The target was bacterial cyclic pyranopterin monophosphate synthase.

Target sequence: MDKLTHFNAQGEAHMVDVAAKSVTHRTAIAAGEIDVSPDTLERIKSGQIKKGDVLSVARLAAIMATKRTSDLIPLCHPLPLTHVNVEFELTDNGVYCECRCECDGKTGVEMEALTGVQIALLTIFDMCKAMDKGMVIKRVRLLEKAGGKSGHFKAQ

Starting minibinder sequence: VRRIESFGDFLIYALQHNPDPDDPAFIAYARRLLSDDQLELVLLMLRGEPTPEQWARARREVERALR

Predicted starting complex, target first:
């Protein structure tokens, strides 16, 4: 049952305790990187020329992980994401990933964005681990969040 | 710009935009384009509850669409 669909006296779909907090549009962008060997990077580039099957699978996994974040992070509540975007860029040493999440809710979506990035990079790791023993996931971080009471945050 | 030419394309597009899997308008739209089996997979994926077998199928459909 969708707890957000119970109507209150104002005709809004809120629970009593949740009705005391405003629903706002919230966004977050997270990023991270995976360093891979030159041979692994060339393999990923080949796949990108053919529509990047490694990156395609990582994108699917990341999007799904954003939806399942409350299953993994005990203090996160389920959130109805309104949009998820996962982008990759090849770097000199590997792959850079960004995940943008949006929702209308009472809590921010930074954990969803961070989870999306982590799972994207773990998926790349998993698909390449047979050929690359030295991969490093690094710099997983929040780049930006907006909405909610705290206003806009943007990292350097 | 990604064209929707296959079930895998539809699946990625739907997951990115996260339509309400219980919205009758979305279901009616999707039913015109998808088999019953494909629709069931899309709805389960939108709810975030695929079985391991459904996950594996979704992965294969996305890989096929992008080749």
């Amino acid at each position: 049952m969708d707890k957000l669909t119970h109507f209150n006296a104002q005709g809004e779909a809120h629970m009593v305790d949740v009705a005391a907090k405003s629903v706002t549009h919230r966004t977050a962008i997270a990023a991270g990187e995976i360093d891979v060997s030159p041979d692994t990077l060339e393999r990923i580039k080949s796949g990108q020329i053919k529509k990047g099957d490694v990156l395609s699978v990582a994108r699917l996994a990341a999007i799904m992980a954003t939806k399942r974040t409350s299953d993994l992070i005990p203090l996160c509540h389920p959130l109805p994401l309104t949009h998820v975007n996962v982008e990759f860029e090849l770097t000199d040493n590997g792959v850079y990933c960004e995940c943008r999440c949006e929702c209308d809710g009472k809590t921010g979506v930074e954990m969803e964005a961070l989870t999306g990035v982590q799972i994207a990079l773990l998926t790349i790791f998993d698909m390449c681990k047979a050929m690359d023993k030295g991969m490093v996931i690094k710099r997983v971080r929040l780049l930006e969040k907006a909405g909610g009471k705290s206003g806009h945050f943007k990292a350097q | 710009v990604r064209r929707i030419e296959s079930f895998g394309d539809f699946l990625i597009y739907a997951l990115q935009h996260n339509p309400d899997p219980d919205d009758p308008a979305f279901i009616a739209y999707a039913r015109r384009l998808l088999s019953d089996d494909q629709l069931e997979l899309v709805l389960l994926m939108l709810r975030g509850e695929p079985t391991p077998e459904q996950w594996a199928r979704a992965r294969r459909e996305v890989e096929r669409a992008l080749r």

All structures and all gains or losses in binding described here were computed predictions, and none was checked by experiment.

The first mutant carried Q16E in binder helix 1. The starting design had no reliable placement on the target, so Q16 had no assignable contacts. The mutant came out about level in the prediction and was not kept. E16 was modelled forming a salt bridge with target R59, resting against I63 and hydrogen bonding through its backbone to H83 and V84. Why these contacts brought no advantage was unclear.

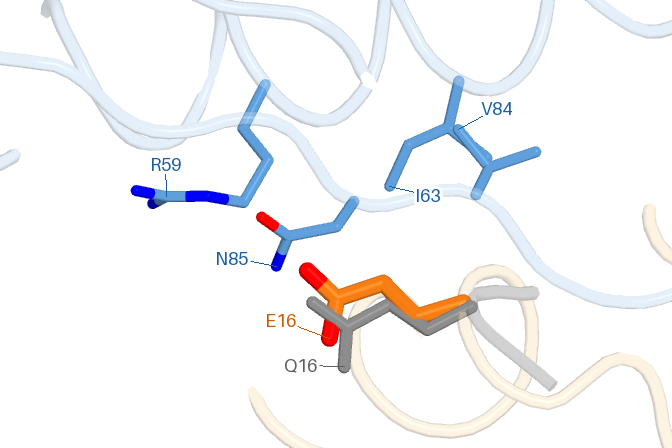
Q16E near target R59, I63, V84 and N85, with the old side chain gray, the new one orange and target residues blue. In every panel, a dashed line is a polar contact in that particular model; the discussion ignores those that don't recur across predictions.

A58R replaced a small residue in helix 4 of the same unplaced starting design. It came out behind in the prediction and was dropped. The binder still lacked a dependable pose, so no contact could account for the loss.

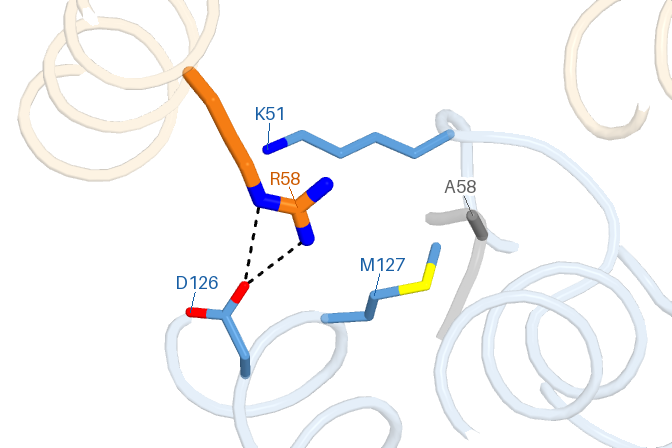
A58R with target K51, D126 and M127, the old binder overlaid on the new pose.

E63S, also in helix 4, removed a glutamate whose contacts were likewise undefined. This mutant came out far ahead in the prediction and became the working design. The binder now had a defined position, with S63 just grazing target D53 and V57. So light a contact suggested that the benefit lay in removing the glutamate, whose length and negative charge would be awkward beside the acidic D53.

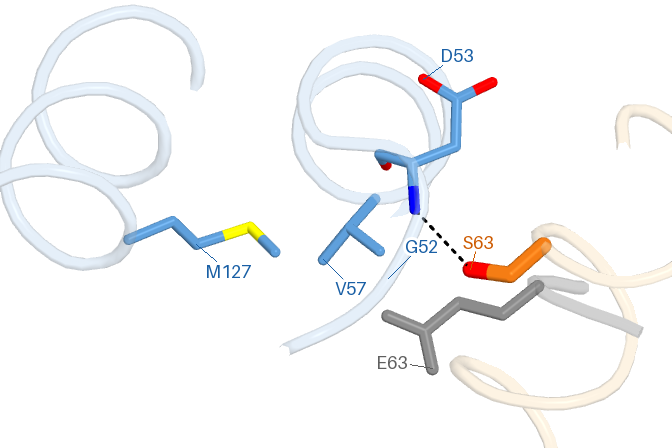
E63S with target G52, D53, V57 and M127.

The next mutant paired N18E with L66A. Binder N18, in the loop after helix 1, had hydrogen bonded to target K67 and the L81 backbone, while L66 in helix 4 had rested on target D53. The pair fell far behind in the prediction and was discarded. No reliable pose remained. Glutamate lacks the amide that can donate a hydrogen bond to a backbone carbonyl, a plausible cause, though the two swaps were not separated.

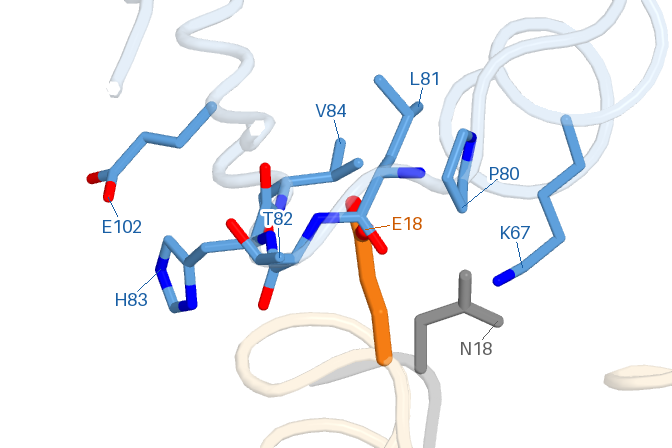
N18E overlaid on the earlier pose, with target K67, L81, T82 and H83.

Q16E was then made on the working design, where Q16 lay against target V84, shared a backbone hydrogen bond with it and also bonded to N85. The prediction put the two designs about level, and glutamine stayed. E16 kept the V84 contacts but lost the N85 bond, and binder R2 moved near the similarly charged target R59. The N85 bond therefore appeared dispensable.

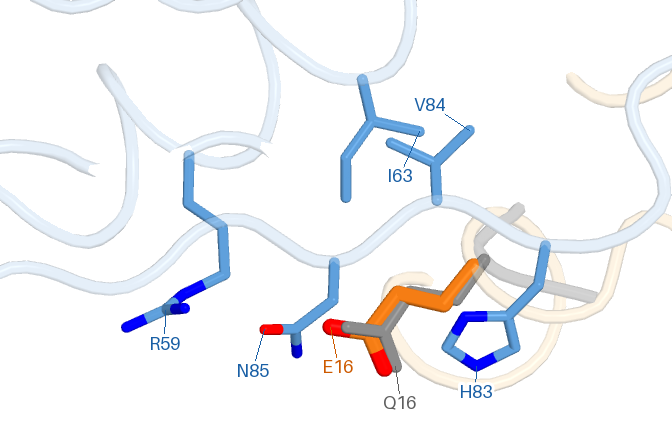
Q16E with target R59, H83, V84 and N85.

Another mutant combined Q16E, at that same contact with target V84 and N85, with V62A in helix 4, where the valine had packed against target S56 and L60. It came out far behind in the prediction and was rejected. The binder could no longer be placed with confidence. Because Q16E alone had been neutral, V62A was the likely cause: alanine probably left too little nonpolar surface to cover the target helix.

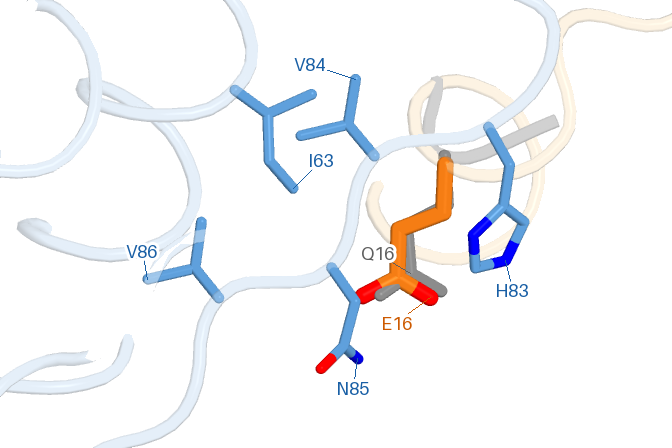
Q16E with target I63, H83, V84 and N85.

E5R and Q16S were introduced together. E5, in the binder's N-terminal loop, had no lasting target contact, whereas Q16 touched target V84 and N85. The mutant came out ahead in the prediction, and both swaps entered the working design. R5 also stayed clear of the target. S16 retained the backbone pairing with V84 and added a side-chain hydrogen bond to that residue's backbone. A short hydroxyl group may suit this close approach, but a contribution from the charge reversal at position 5 could not be excluded.

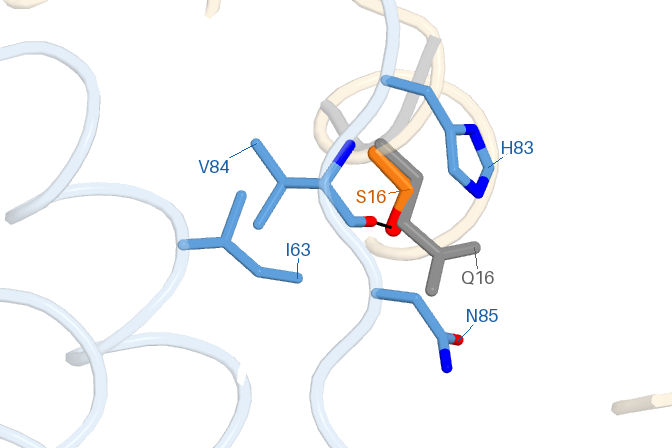
Q16S with target I63, H83, V84 and N85.

W55I changed a helix 4 tryptophan that lay across target L60, A61 and M64. In the prediction it came out behind, so tryptophan was retained. I55 reached only M64, and binder L15 lost its own contact with that methionine. The patch seemed to need the breadth of the indole ring, which a smaller hydrophobic side chain could not supply.

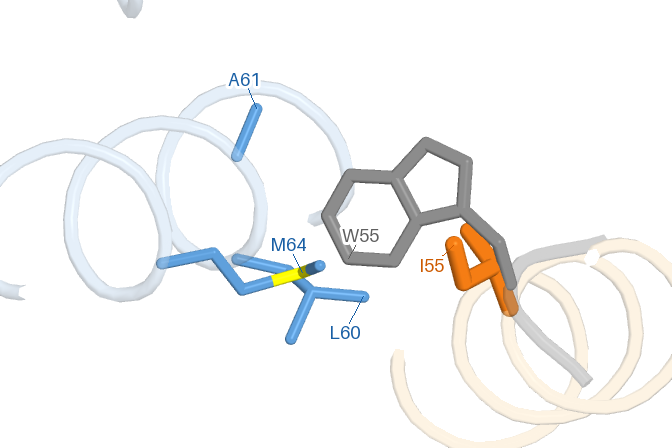
W55I with target L60, A61 and M64.

Q38E in helix 3 was paired with S63E in helix 4. Q38 had made no persistent target contact, while S63, as now modelled, sat against target G52 and hydrogen bonded to the D53 backbone. The prediction placed this mutant far behind, and it was set aside. A defined pose was lost. Q38E was not tested alone, but the result matched the earlier indication that glutamate at position 63 fitted poorly beside D53.

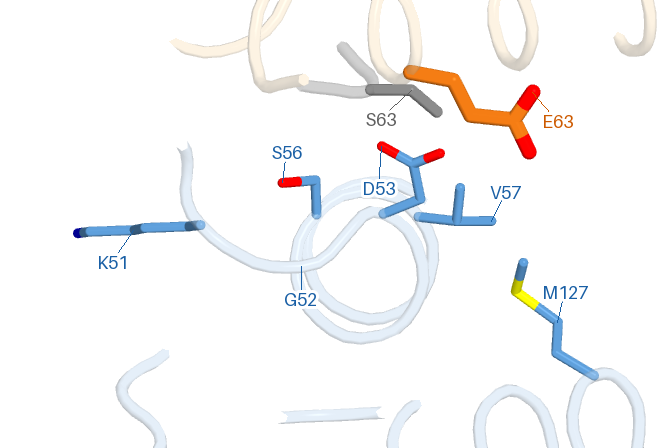
S63E with target K51, G52, D53, S56 and V57.

L44A and L66A shortened leucines in helices 3 and 4, neither of which touched the target consistently in the working design. The mutant came out ahead in the prediction, and both swaps were carried forward. A44 remained off the interface, but A66 settled against target D53 and binder V62 gained contact with target V57. A smaller residue at 66 may have let helix 4 sit closer, although L44A could also have contributed. The tolerance of A66 here pointed toward N18E as the problem in the earlier pair, albeit on a different background.

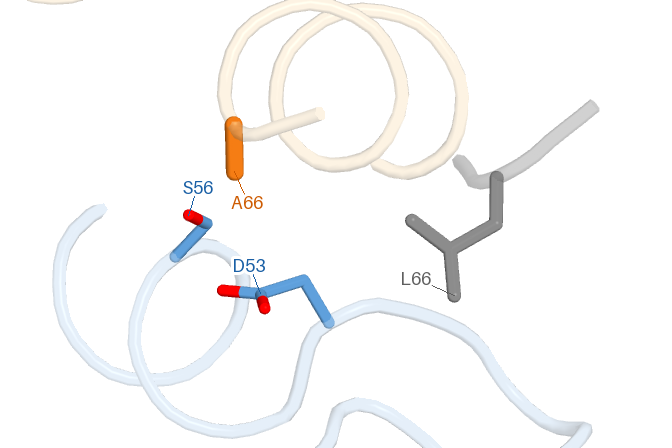
L66A with target D53 and S56, the old binder overlaid on the new pose.

The following mutant carried M45I and Q54L. M45 in helix 3 had packed against target M64, and Q54 in helix 4 had no regular partner on the target. It came out far behind in the prediction and was not adopted. I45 still touched M64, L54 made no steady contact, binder S63 gained packing with target D53, and binder R2 moved away from target R59. These changes did not explain the loss, which could not be assigned to either swap.

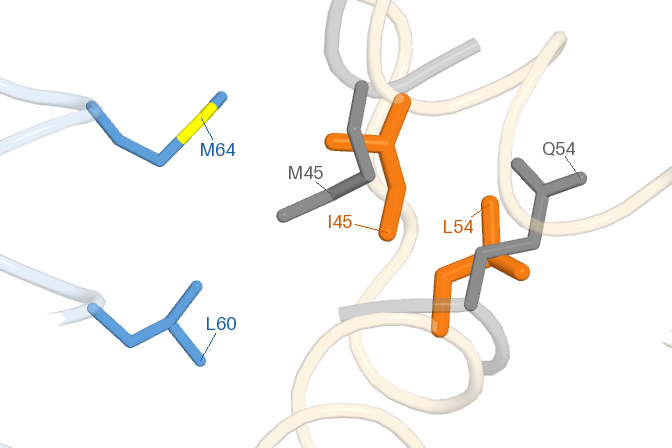
M45I and Q54L with target L60 and M64.

N18Q and P50F altered two binder loops. N18 had bonded to target K67 and the L81 backbone, and P50 had only brushed target M64 and R68. Together they came out behind in the prediction and were dropped. Q18 kept the K67 bond and lay against K67, L81 and T82, but lost the bond to the L81 backbone, while F50 packed on M64. Binder L15 lost its hold on K67, which bonded to the backbone of binder L46 instead. The longer amide may have disturbed a closely fitted polar network, though replacing the loop proline could also have mattered.

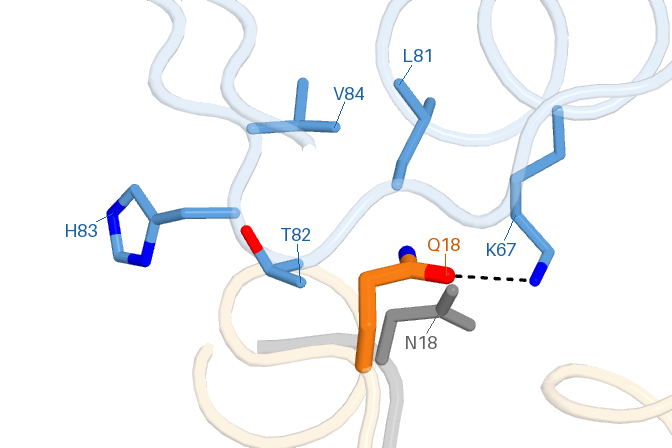
N18Q with target K67, L81, T82 and H83.

P50L was combined with W55R, changing the proline at the fringe of target M64 and R68 and the tryptophan covering L60, A61 and M64. This pair finished far behind in the prediction and was discarded. Both new residues only skimmed M64. Binder M45 lost that methionine too, although binder L15 gained target I63. As with W55I, uncovering the hydrophobic patch was a likely cause, here perhaps worsened by a charged side chain or by P50L.

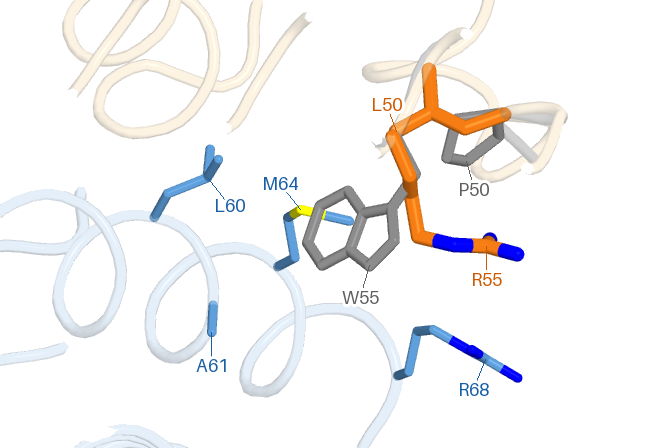
W55R and P50L with target L60, A61, M64 and R68.

R2N and S16Y came next. R2, in the N-terminal loop, had been close to the positive target R59, and S16 had bonded to the target V84 backbone. The mutant came out far behind in the prediction, and neither swap was kept. N2 had no stable contact. Y16 kept the backbone pairing with V84, packed against target I63, V84 and N85, and hydrogen bonded to R59 and the V86 backbone. Neither the added contacts nor the relief of a like-charge pair translated into a predicted benefit, and the cause was not evident.

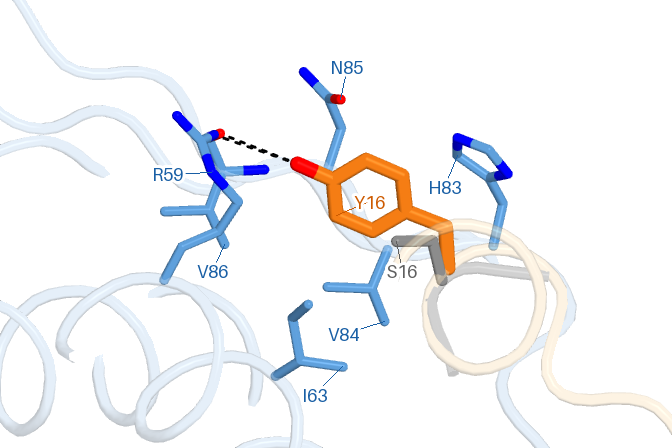
S16Y with target R59, I63, V84, N85 and V86.

S63P replaced the helix 4 serine that met target G52 and the D53 backbone. The prediction left it far behind, and serine stayed. P63 made a backbone hydrogen bond to target S56 in place of those contacts, and binder A66 came away from D53. Proline has no hydroxyl and tends to distort helices, so it probably unseated this end of helix 4. Removing the original glutamate was evidently not sufficient in itself.

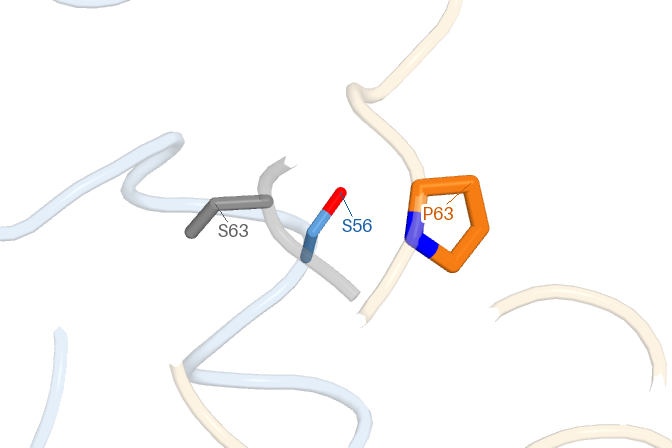
S63P with target S56, the old binder overlaid on the new pose.

Another mutant joined R2N with L15K. R2 had been near target R59, while L15 in helix 1 had packed against target M64 and K67 and accepted a backbone hydrogen bond from K67. It came out far behind in the prediction and was rejected. No trustworthy pose was obtained. Lysine would put a positive charge against nonpolar M64 and beside K67, a plausible penalty, but R2N might have shared responsibility.

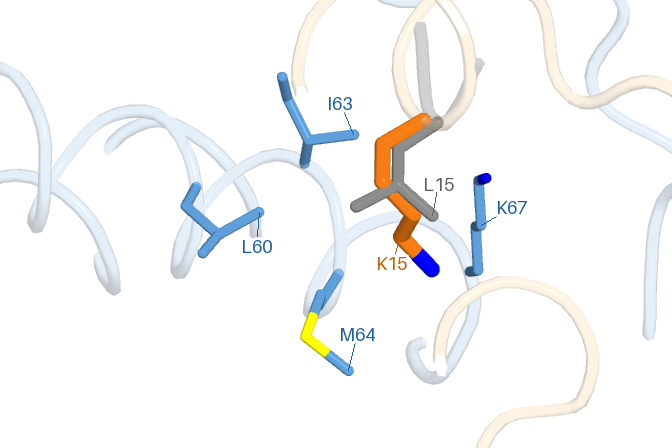
L15K with target L60, I63, M64 and K67.

S16Y was then made alone, again replacing the serine bonded to the target V84 backbone. It came out behind in the prediction and was not retained. Y16 spread over target R59, I63, V84 and N85, with hydrogen bonds to R59, H83, V84 and V86. Binder L15, M45 and S63 gained contacts with target I63, L60 and D53, respectively, but L15 lost K67 and V62 lost V57. The bulky ring seemed to shift the binder away from useful contacts. The loss was smaller than with R2N present, suggesting that R2N had carried a cost of its own.

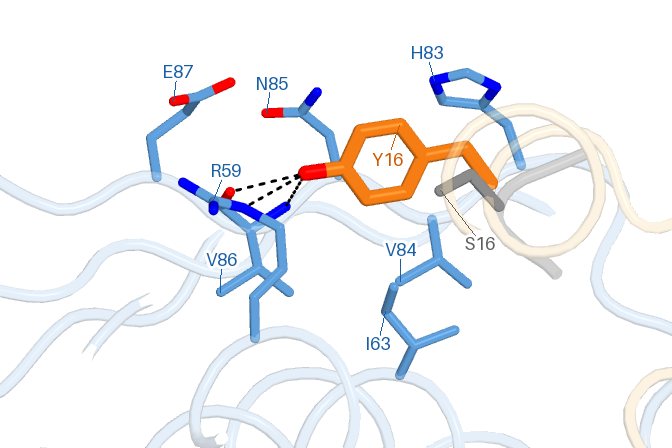
S16Y with target R59, I63, H83, V84, N85 and V86.

G48E added a side chain in the loop after helix 3, where glycine had only lightly touched target M64 and R68. The mutant came out about even in the prediction, leaving the working design unchanged. E48 lay against target K67 and R68 but also approached the acidic D71, so attraction and repulsion may have cancelled.

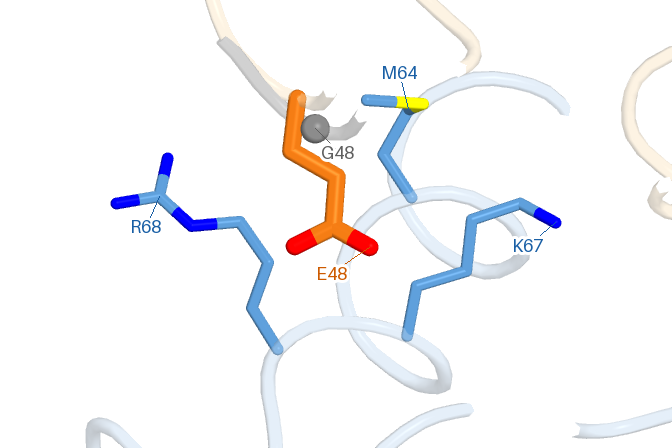
G48E with target M64, K67 and R68.

H17Y exchanged a helix 1 histidine that rested on target H83. It came out neither ahead nor behind in the prediction, and histidine was kept. Y17 rested on the same residue, suggesting that either ring could serve.

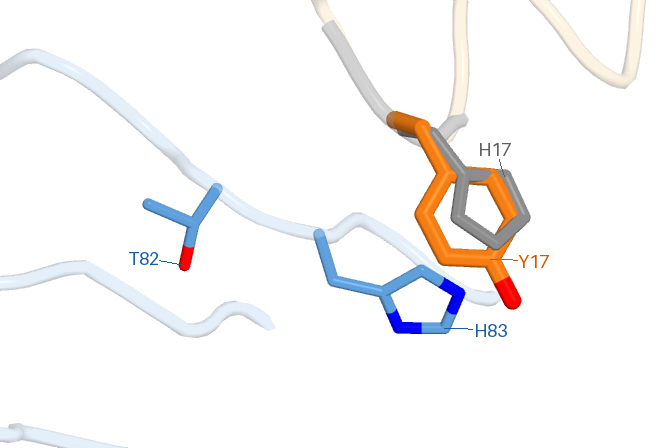
H17Y with target T82 and H83.

The best design overall carried E5R, Q16S, L44A, E63S and L66A. It came out far ahead of the starting design in the prediction and had a confidently modelled interface.

Final sequence: VRRIRSFGDFLIYALSHNPDPDDPAFIAYARRLLSDDQLELVLAMLRGEPTPEQWARARREVSRAAR

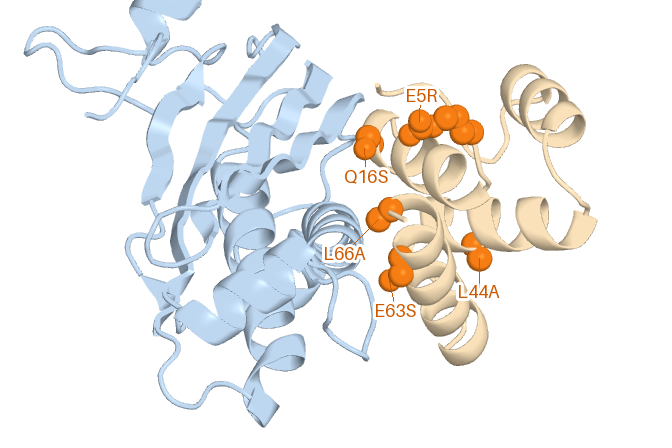
The final complex, with the target pale blue, the binder pale orange and side chains that differ from the start shown as orange spheres.

The predictions favored a binder that covered the target's helical face at V57, L60, A61, I63 and M64 with nonpolar side chains. Binder I12, L15, M45, W55 and V62 provided most of this cover, and binder R59 also lay against V57. The evidence was clearest for a broad aromatic ring at 55 and for valine over alanine at 62. Beside target G52 and D53, the favored residues were small: serine at binder position 63 and, less certainly, alanine at 66. On the other side, the best design paired the backbone of a compact S16 with target V84, set a ring at 17 against H83, and used the short amide of N18 to bridge K67 and the L81 backbone.

The predictions argued against glutamate or proline at binder position 63, tyrosine at 16 and smaller side chains at 55 or 62. Charged residues at 15 or 55 and replacements of N18 were also disfavored, though only in combination with other swaps. Extra contacts alone did not improve predicted binding, particularly when existing ones were lost in exchange.